# Reading an antibody interface on a DUF3343 protein

The surface this antibody Fv covers combines exposed strands, the side of a helix and nearby loops, with greasy patches bordered by arginines. It belongs to a DUF3343 domain-containing protein from an Oscillospiraceae bacterium. Every structure and every effect on binding described here comes from computation, not experiment.

Target: MQRYCFTFRSITSAMQAQTLLKQAGIPAALMRTPSELRTHGCGYCLSVGEKSYFASESILMQGEKRYQKSYQRTEHGSWQEVEA

Starting binder: VH: QVQLVQSGAEVKKPGSSVKVSCKASGGTFNNVVFGWVRQAPGQGLEWVGSVLPVLGTANYARKFQGRVTITADKSSNIAYMELTSLRFEDTAVYYCARDPFEVDPDDPDDYVITLFVWGQGTTVTVSS VL: QSALTQPPSASGSPGQSVTISCTGTYNDVGDFDYVSWYQQHAGKVPKLMIFEVSTRLSGVPDRFSGSKSGNTASLTVSGLQAEDEADYYCSSSDKKLKTAVFGGGTKLTVL

This is the structural model for those sequences.
């Protein structure tokens, strides 16, 4: 898994967001949300690399916020929410 | 766009073997499950097995255990299904298919078989 | 050795609703969370419509819905249209064994 993920409640929203990132040249992996994060009702995520996080966040917040939350993978392999 | 392109039709004799290839393009390969499904003429879909390339782990339907080998070549992005000791009832179209989700390599057991992108199918005819 | 039992056929008139059942056998009891539905038009490759019981893929019309009760999953097609005429297969995946099985298929005819 890359170092950041954006969570989504619906597969449709996740796939639409993936398409937006791909159109901007950002590869994003469609995944099931990591099990430690599933307690927030978001079953899907898009994983992006560290270099792509800021651009991805900007694209997915344009107009309306397209994701629920974003998380950063720590050096120890757990996930930490990225503060808004 | 992810695409799966399979090798061409095969005509085989009973008792021989067939190896079908499935070339993936337009997406990741290593962290995604690839499944194999067959459909005999006028019949339904039948799951044969699957592979997760990053682990090399393959799983097979009980019916095919001992006759099928499913592998993946990560360097070429090609999945393979080999079926041995062919019988007349093995005549079918063989599909490869790809899961929509990448698995986390740090938690590779967190997946199920969901077949989203399908190859065009490979017709295997077993005939004497 | 599990089997998923589907009715071999189903039919409805345009605008009606049809429900196709998919019943698990002994080995599927209690782990029926990973049911998928596939549509196959004559001469075409299968297409994934619904996974995890009720989740529609992007581009699948809202008139397709999935549900389950016990060891029976259901695909409901509301507002039937002529293009819905196809074969429909359920599939169940075992997360522990990393295996899958298909039902026998249901031929849906739009009258």
């Amino acid at each position: 898994m890359q170092r950041y993920c954006f969570t989504f409640r619906s597969i449709t929203s996740a796939m639409q967001a993936q398409t937006l990132l791909k159109q901007a040249g950002i590869p994003a992996a469609l995944m099931r949300t990591p099990s430690e994060l599933r307690t927030h009702g978001c079953g899907y995520c898009l994983s992006v690399g560290e270099k792509s996080y800021f651009a991805s966040e900007s694209i997915l917040m344009q107009g309306e916020k397209r994701y629920q939350k974003s998380y950063q993978r720590t050096e120890h392999g757990s996930w930490q929410e990225v503060e808004a | 766009q992810v695409q799966l392109v399979q090798s061409g039709a095969e005509v085989k004799k009973p008792g021989s073997s067939v190896k079908v290839s499935c070339k993936a393009s337009g997406g990741t390969f290593n962290n995604v499950v690839f499944g194999w499904v067959r459909q005999a003429p006028g019949q339904g879909l039948e799951w044969v097995g699957s592979v997760l390339p990053v682990l090399g782990t393959a799983n097979y339907a009980r019916k095919f255990q001992g006759r099928v080998t499913i592998t993946a070549d990560k360097s070429s992005n090609i999945a393979y299904m080999e079926l041995t000791s062919l019988r007349f009832e093995d005549t079918a179209v063989y599909y490869c298919a790809r899961d929509p989700f990448e698995v986390d390599p740090d938690d590779p057991d967190d997946y199920v078989i969901t077949l989203f992108v399908w190859g065009q199918g490979t017709t295997v005819t077993v005939s004497s | 050795q599990s089997a998923l039992t589907q009715p071999p056929s189903a039919s409805g008139s345009p605008g009606q609703s049809v429900t196709i059942s998919c019943t698990g056998t002994y080995n599927d009891v209690g782990d029926f969370d990973y049911v998928s539905w596939y549509q196959q038009h004559a001469g075409k490759v299968p297409k994934l419509m619904i996974f995890e019981v009720s989740t529609r893929l992007s581009g699948v019309p809202d008139r397709f819905s999935g549900s389950k009760s016990g060891n029976t999953a259901s695909l409901t097609v509301s507002g039937l249209q002529a293009e819905d005429e196809a074969d429909y297969y359920c599939s169940s995946s075992d997360k522990k064994l990393k295996t899958a099985v298909f039902g026998g298929g249901t031929k849906l005819t739009v009258l």

Binder residues carry HC or LC, for heavy or light chain, and unlabelled residues are the target's. Numbering is sequential along each chain rather than following an antibody scheme.

At the start, CDR-H3 lies along the strand running from A29 to R32, while CDR-L2 meets helix residues I11 and M15. Each mutant is built on the current lead and compared with it, beginning with the starting binder.

## 1. HC V112D and LC T55Y

What's the likely effect of HC V112D with LC T55Y?

Result: A predicted loss in binding. In CDR-H3, HC D112 turns a glancing contact with R32 into a salt bridge. In CDR-L2, however, the bulky tyrosine leans on Y44, giving up threonine's hydrogen bond to it and its contact with I11. HC F116 also leaves M15. These losses may outweigh the new charge pair.

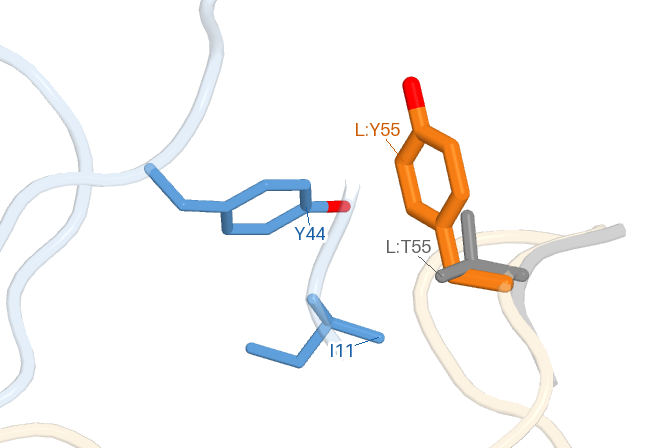
LC T55Y beside I11 and Y44, with the old side chain gray, the new one orange and target residues blue. The close-ups each come from a single predicted structure, whose polar contacts are dashed; the text goes by what most predictions agree on, which may be fewer bonds.

## 2. HC F101Q

Could HC F101Q boost predicted affinity for the target?

Result: No, it is predicted to reduce binding sharply. This CDR-H3 phenylalanine nestles among I11, L30, M31, R32 and Y44. With glutamine, no reliable bound arrangement emerges, suggesting that a polar amide cannot replace the ring in this largely hydrophobic site.

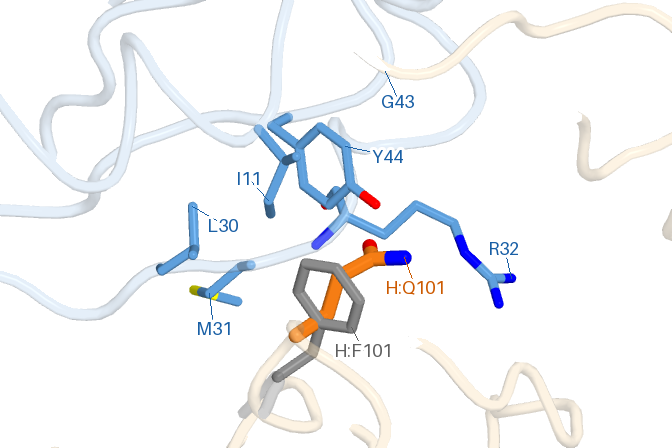
HC F101Q with I11, L30, M31, R32 and Y44.

## 3. HC P105E and HC D106L

Does the HC P105E, HC D106L variant retain less predicted affinity than the current lead?

Result: No, it is predicted to hold more, and becomes the lead. Where the CDR-H3 proline only brushed M1, glutamate rests against M1 and Q2 and hydrogen-bonds with Q2. The HC V103 backbone also bonds to Q2. HC L106 loses aspartate's salt bridge to R73 but still lies against it. Securing the target's N-terminus may explain the gain, though the mutations' shares are unknown.

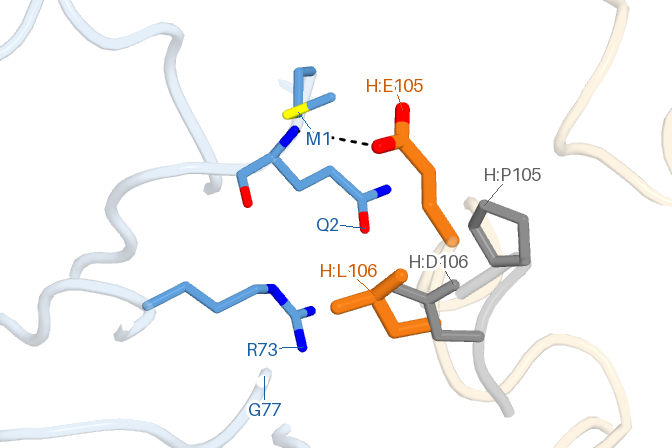
HC P105E and HC D106L with M1, Q2, R73 and G77.

## 4. HC F101L and HC V103I

How does HC F101L with HC V103I compare with the current lead?

Result: It probably underperforms by a wide margin. Leucine keeps most of phenylalanine's neighbours but misses I11. HC I103 preserves the backbone bond to Q2, yet HC E105 loses its bond to Q2's backbone and HC T114 its bond to R32. An underfilled hydrophobic site is a plausible cause.

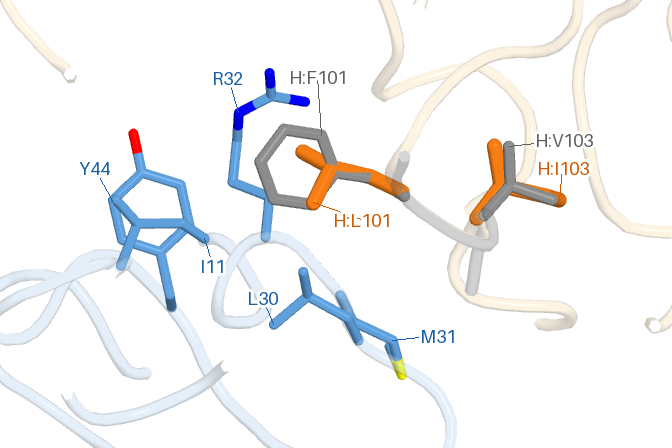
HC F101L and HC V103I with I11, L30, M31, R32 and Y44.

## 5. HC D110E

Suppose HC D110E were present. Would this be a poorer binder?

Result: Yes, a much poorer one is predicted. The CDR-H3 aspartate only grazes R38 in the lead, and glutamate finds no lasting partner. Farther away, HC V103 and HC E105 lose backbone bonds to Q2, and HC E105 leaves M1. The local contact hardly explains this; perhaps the longer side chain unsettles the loop.

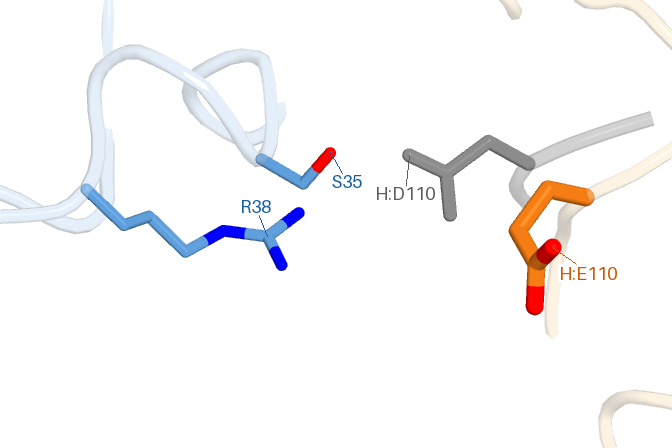
HC D110E near S35 and R38.

## 6. HC F101L and LC F51I

What's the likely effect of HC F101L with LC F51I?

Result: A loss in binding is expected. Both rings, one in CDR-H3 and one in the LC framework, touch I11, and neither smaller replacement does. LC L57 picks up I11 and LC T55 settles against Y44, apparently without making up the difference. Backbone bonds to Q2 disappear too.

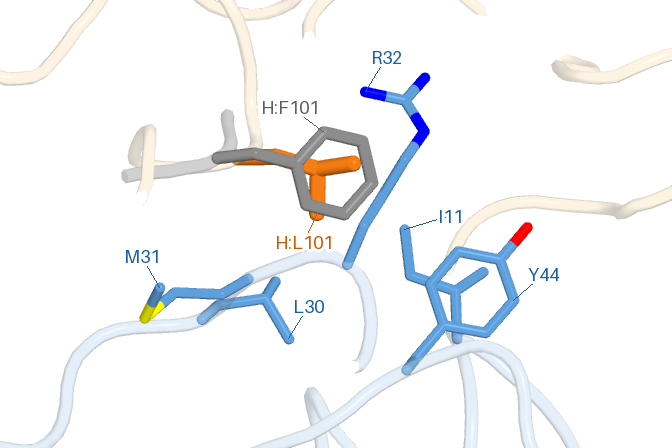
HC F101L with I11, L30, M31, R32 and Y44.

## 7. HC I113M and LC E52D

Could HC I113M with LC E52D boost predicted affinity?

Result: Yes, it is predicted to boost binding, and both mutations are kept. HC 113, in CDR-H3, has no stable target contact before or after, while LC 52, in CDR-L2, retains its salt bridge to R32. The shorter acid might hold that bridge more firmly, but the contacts don't explain the gain.

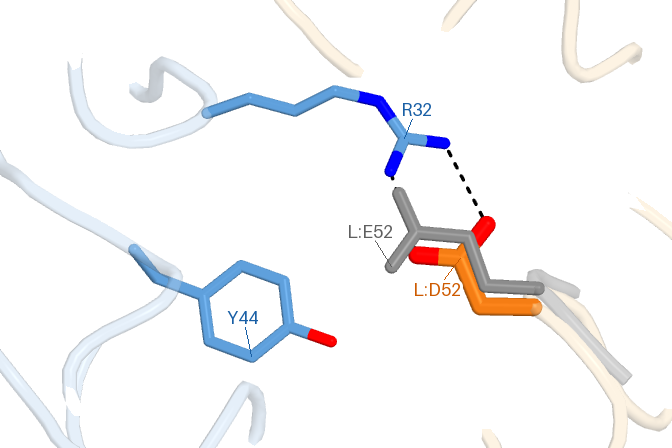
LC E52D with R32 and Y44.

## 8. HC E102F and LC K95D

Does the HC E102F, LC K95D variant retain less predicted affinity than the current lead?

Result: Yes, it is expected to retain less. HC F102 keeps the A29 contact and the backbone bond with L30, and adds M31. In CDR-L3, aspartate removes a positive charge near R38 but forms no bridge. LC D52 gains a hydrogen bond to Y44. These changes look favorable, leaving the loss unexplained.

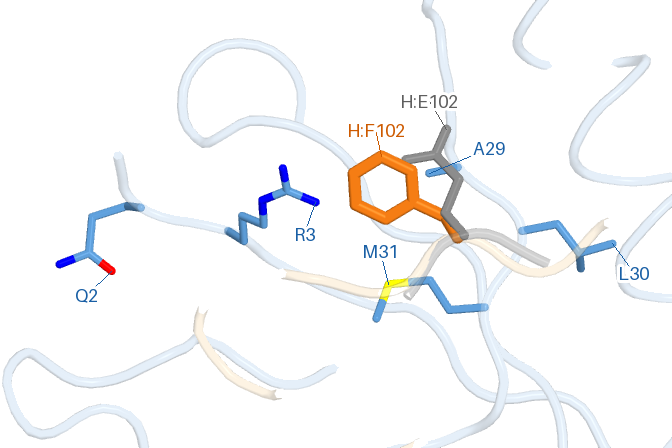
HC E102F with Q2, A29, L30 and M31.

## 9. HC P100D and LC F51Q

How does HC P100D with LC F51Q measure up against the current lead?

Result: It probably underperforms. At HC 100 in CDR-H3, aspartate skims L30 just as proline did, but brings a charge to a greasy neighbour. LC Q51 trades the ring's packing against I11 and Y44 for a hydrogen bond to Y44. Either change may be too polar here.

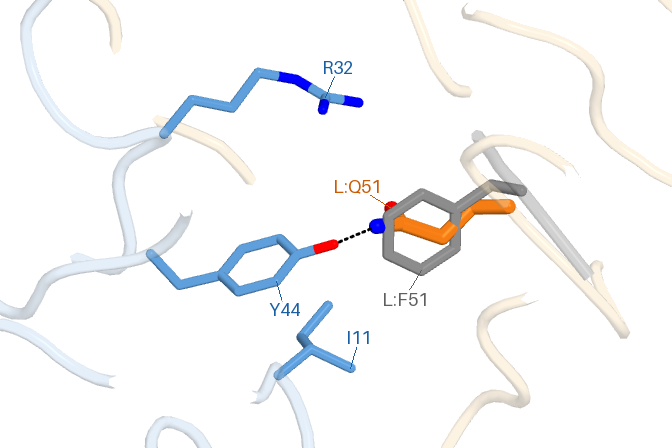
LC F51Q with I11, R32 and Y44.

## 10. HC P100L

Suppose HC P100L were present. Would this be a poorer binder?

Result: No, a better one is predicted, and it takes over as lead. Leucine sits snugly against L30, which proline scarcely reached. Covering more of that hydrophobic side chain is the likely benefit.

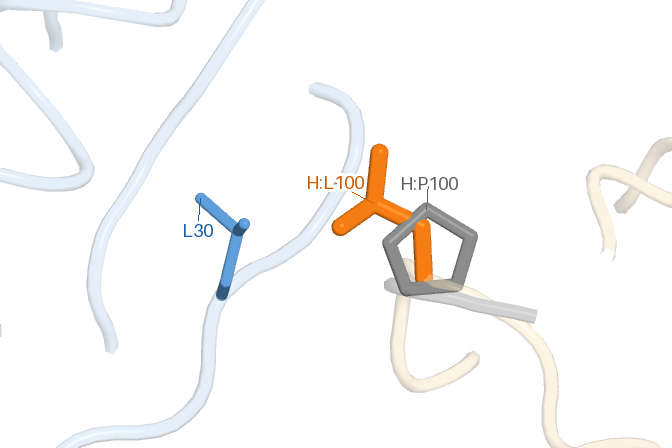
HC P100L beside L30.

## 11. HC F101V

What's the likely effect of HC F101V?

Result: A large predicted loss in binding. Valine keeps L30 and M31 but falls short of I11, R32 and Y44. HC V112 also leaves R32, though LC D52 gains a bond to Y44. Being hydrophobic seems insufficient without the ring's reach.

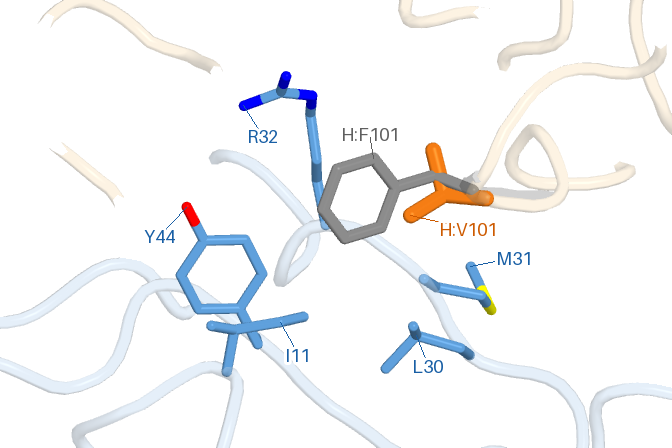
HC F101V with I11, L30, M31, R32 and Y44.

## 12. HC L106S and LC S58G

Could HC L106S with LC S58G boost predicted affinity?

Result: No, computed binding stays about level, so the lead is unchanged. Leucine lies against R73 and G77; serine stays by G77 and hydrogen-bonds to its backbone and to R73. Glycine in CDR-L2 drops faint contacts with T12 and M15, and HC E105 loses its bond to Q2's backbone. Gains and losses may cancel.

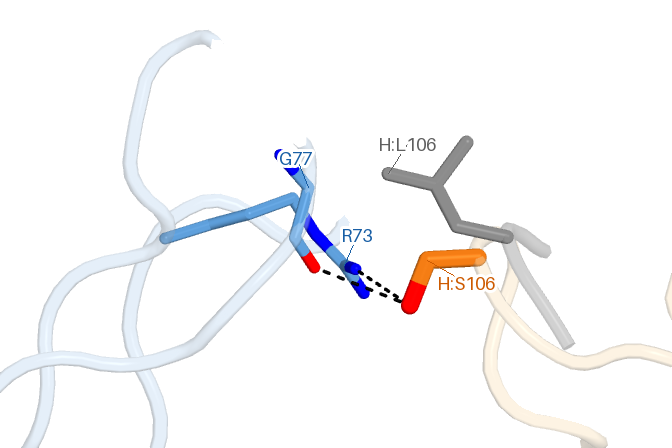
HC L106S with R73 and G77.

## 13. HC E102T and HC V103I

Does the HC E102T, HC V103I variant retain less predicted affinity than the current lead?

Result: No, it is predicted to retain about the same, and is not adopted. Threonine still touches A29, and the backbone bonds to L30 and Q2 survive, as main-chain bonds often do. HC V112 slips off R32. This tolerance points to HC F101L as the likelier problem in mutant 4.

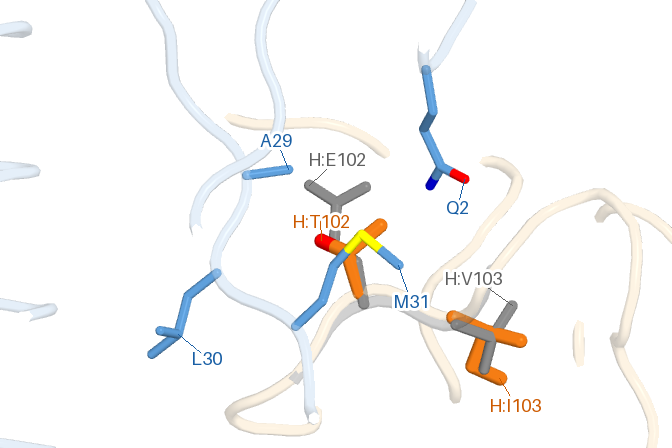
HC E102T and HC V103I with Q2, A29, L30 and M31.

## 14. HC L100F and LC D52R

How does HC L100F with LC D52R fare against the current lead?

Result: It probably underperforms badly. Phenylalanine extends beyond L30 to I11 and M15, but arginine abolishes the LC 52 salt bridge to R32, and the hydrogen bonds to Q2 vanish. Charge reversal is the natural suspect, although the larger ring could also displace the loop.

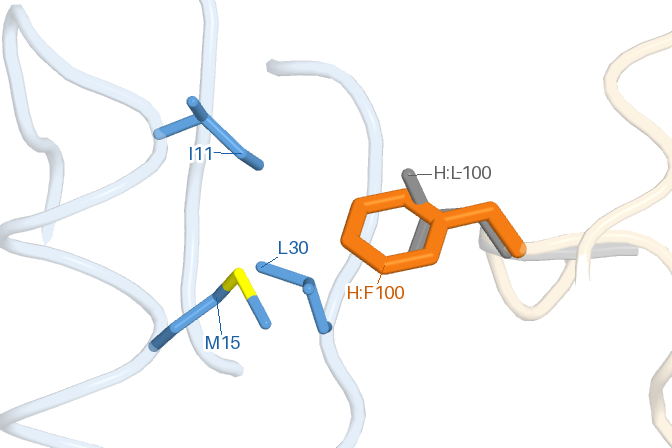
HC L100F with I11, M15 and L30.

## 15. LC K95L

Suppose LC K95L were present. Would this be a poorer binder?

Result: Yes, a poorer one is expected. Leucine removes the like-charge pairing with R38 but makes no lasting target contact, and HC V103 and HC E105 lose their bonds to Q2. Both mutants replacing this lysine fall behind, so it may support the binder's shape indirectly.

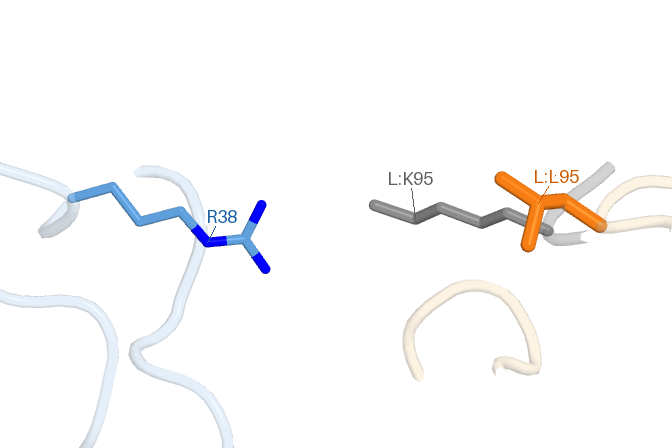
LC K95L near R38.

## 16. LC R56Y

What's the likely effect of LC R56Y?

Result: Likely no real change, and the lead stays. This CDR-L2 arginine just brushes I11, and tyrosine just brushes I11 and T12. The position seems too peripheral for the swap to matter.

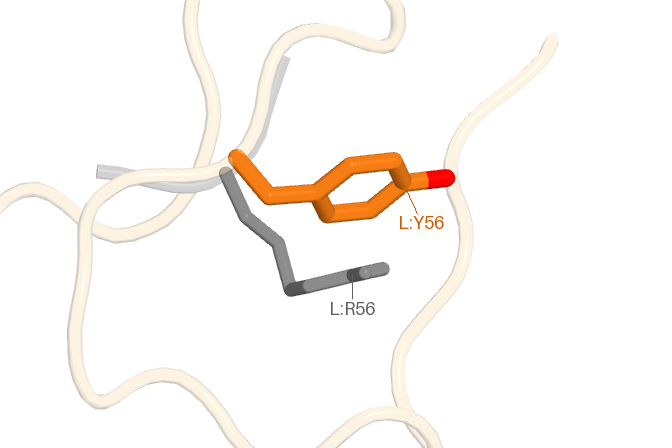
LC R56Y, with no target residue close enough to be drawn.

## 17. HC F101M and HC V112Y

Could HC F101M with HC V112Y boost predicted affinity?

Result: No, it is expected to reduce binding greatly. Flexible methionine reaches L30, M31, R32 and Y44 but, like leucine, misses I11. Tyrosine rests against R32 as valine did, while HC T114 loses its bond there. The missing ring fits earlier losses, though tyrosine may contribute.

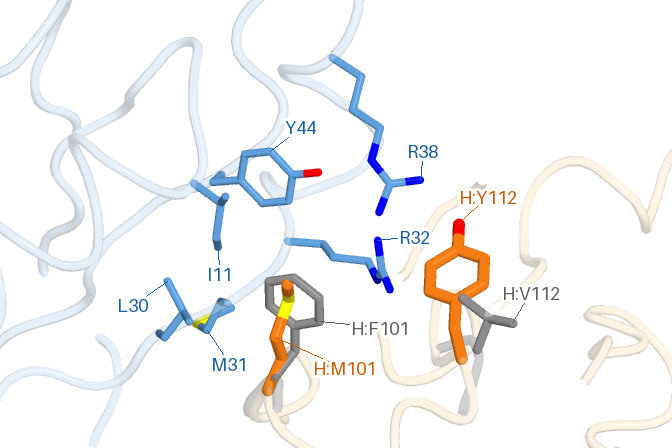
HC F101M and HC V112Y with I11, L30, M31, R32, R38 and Y44.

## 18. HC F101V and HC D110S

Does the HC F101V, HC D110S variant retain less predicted affinity than the current lead?

Result: Yes, far less is predicted. Valine again keeps only L30 and M31, and serine loses aspartate's light touch on S35 and R38. HC D109 forms a salt bridge to R38, but the Q2 bonds go. Since HC F101V alone is already costly, serine's effect is unclear.

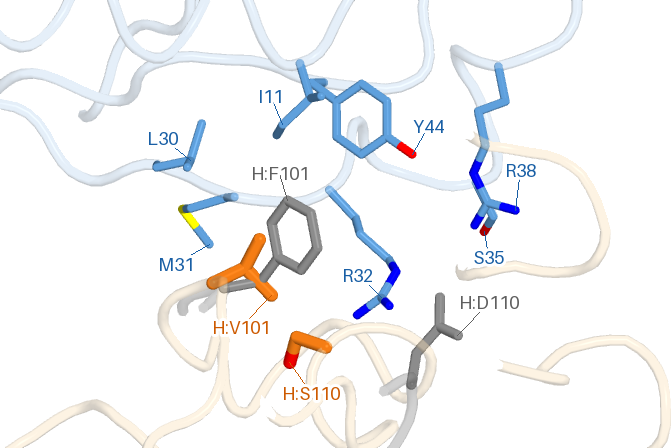
HC F101V and HC D110S with I11, L30, M31, R32, S35, R38 and Y44.

## The overall best design

Mutant 10 is the best design, carrying HC P100L, HC P105E, HC D106L, HC I113M and LC E52D. It is predicted to bind far better than the start, with a confidently modelled interface.

Final binder: VH: QVQLVQSGAEVKKPGSSVKVSCKASGGTFNNVVFGWVRQAPGQGLEWVGSVLPVLGTANYARKFQGRVTITADKSSNIAYMELTSLRFEDTAVYYCARDLFEVDELDPDDYVMTLFVWGQGTTVTVSS VL: QSALTQPPSASGSPGQSVTISCTGTYNDVGDFDYVSWYQQHAGKVPKLMIFDVSTRLSGVPDRFSGSKSGNTASLTVSGLQAEDEADYYCSSSDKKLKTAVFGGGTKLTVL

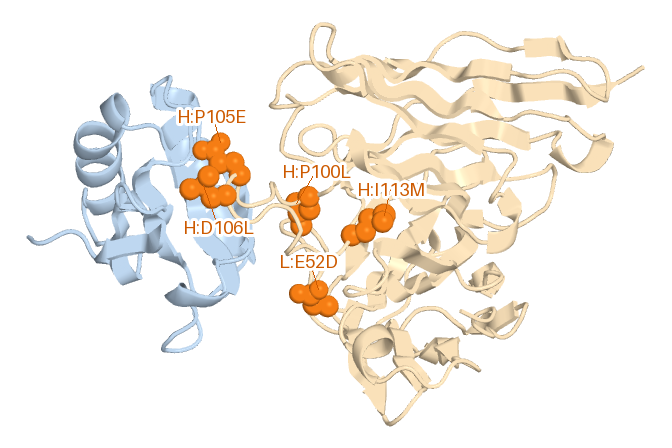
The final complex, with the target pale blue, the binder pale orange and side chains that differ from the start as orange spheres.

## What this target wants

Above all, the predictions favor phenylalanine at HC 101, spanning I11, L30, M31, R32 and Y44. Every mutant replacing it falls behind. They also favor leucine at HC 100 against L30 and, less certainly, the LC F51 ring against I11 and Y44.

Around this core, the preferred design has acids facing arginines: LC D52 at R32, supported by HC T114 and HC V112, and HC D104 at R73. Backbone bonds from HC 102 to L30 and HC 103 to Q2, together with HC E105 at Q2, hold CDR-H3 along the target. HC 102, HC 103, HC 106 and LC 56 appear to allow some variety.

The predictions argue against smaller or polar residues in the hydrophobic core, a positive charge facing R32, lengthening HC D110 and replacing LC K95. An added salt bridge or a removed repulsion does not guarantee a predicted gain, especially when contacts with I11 or Q2 are lost along the way.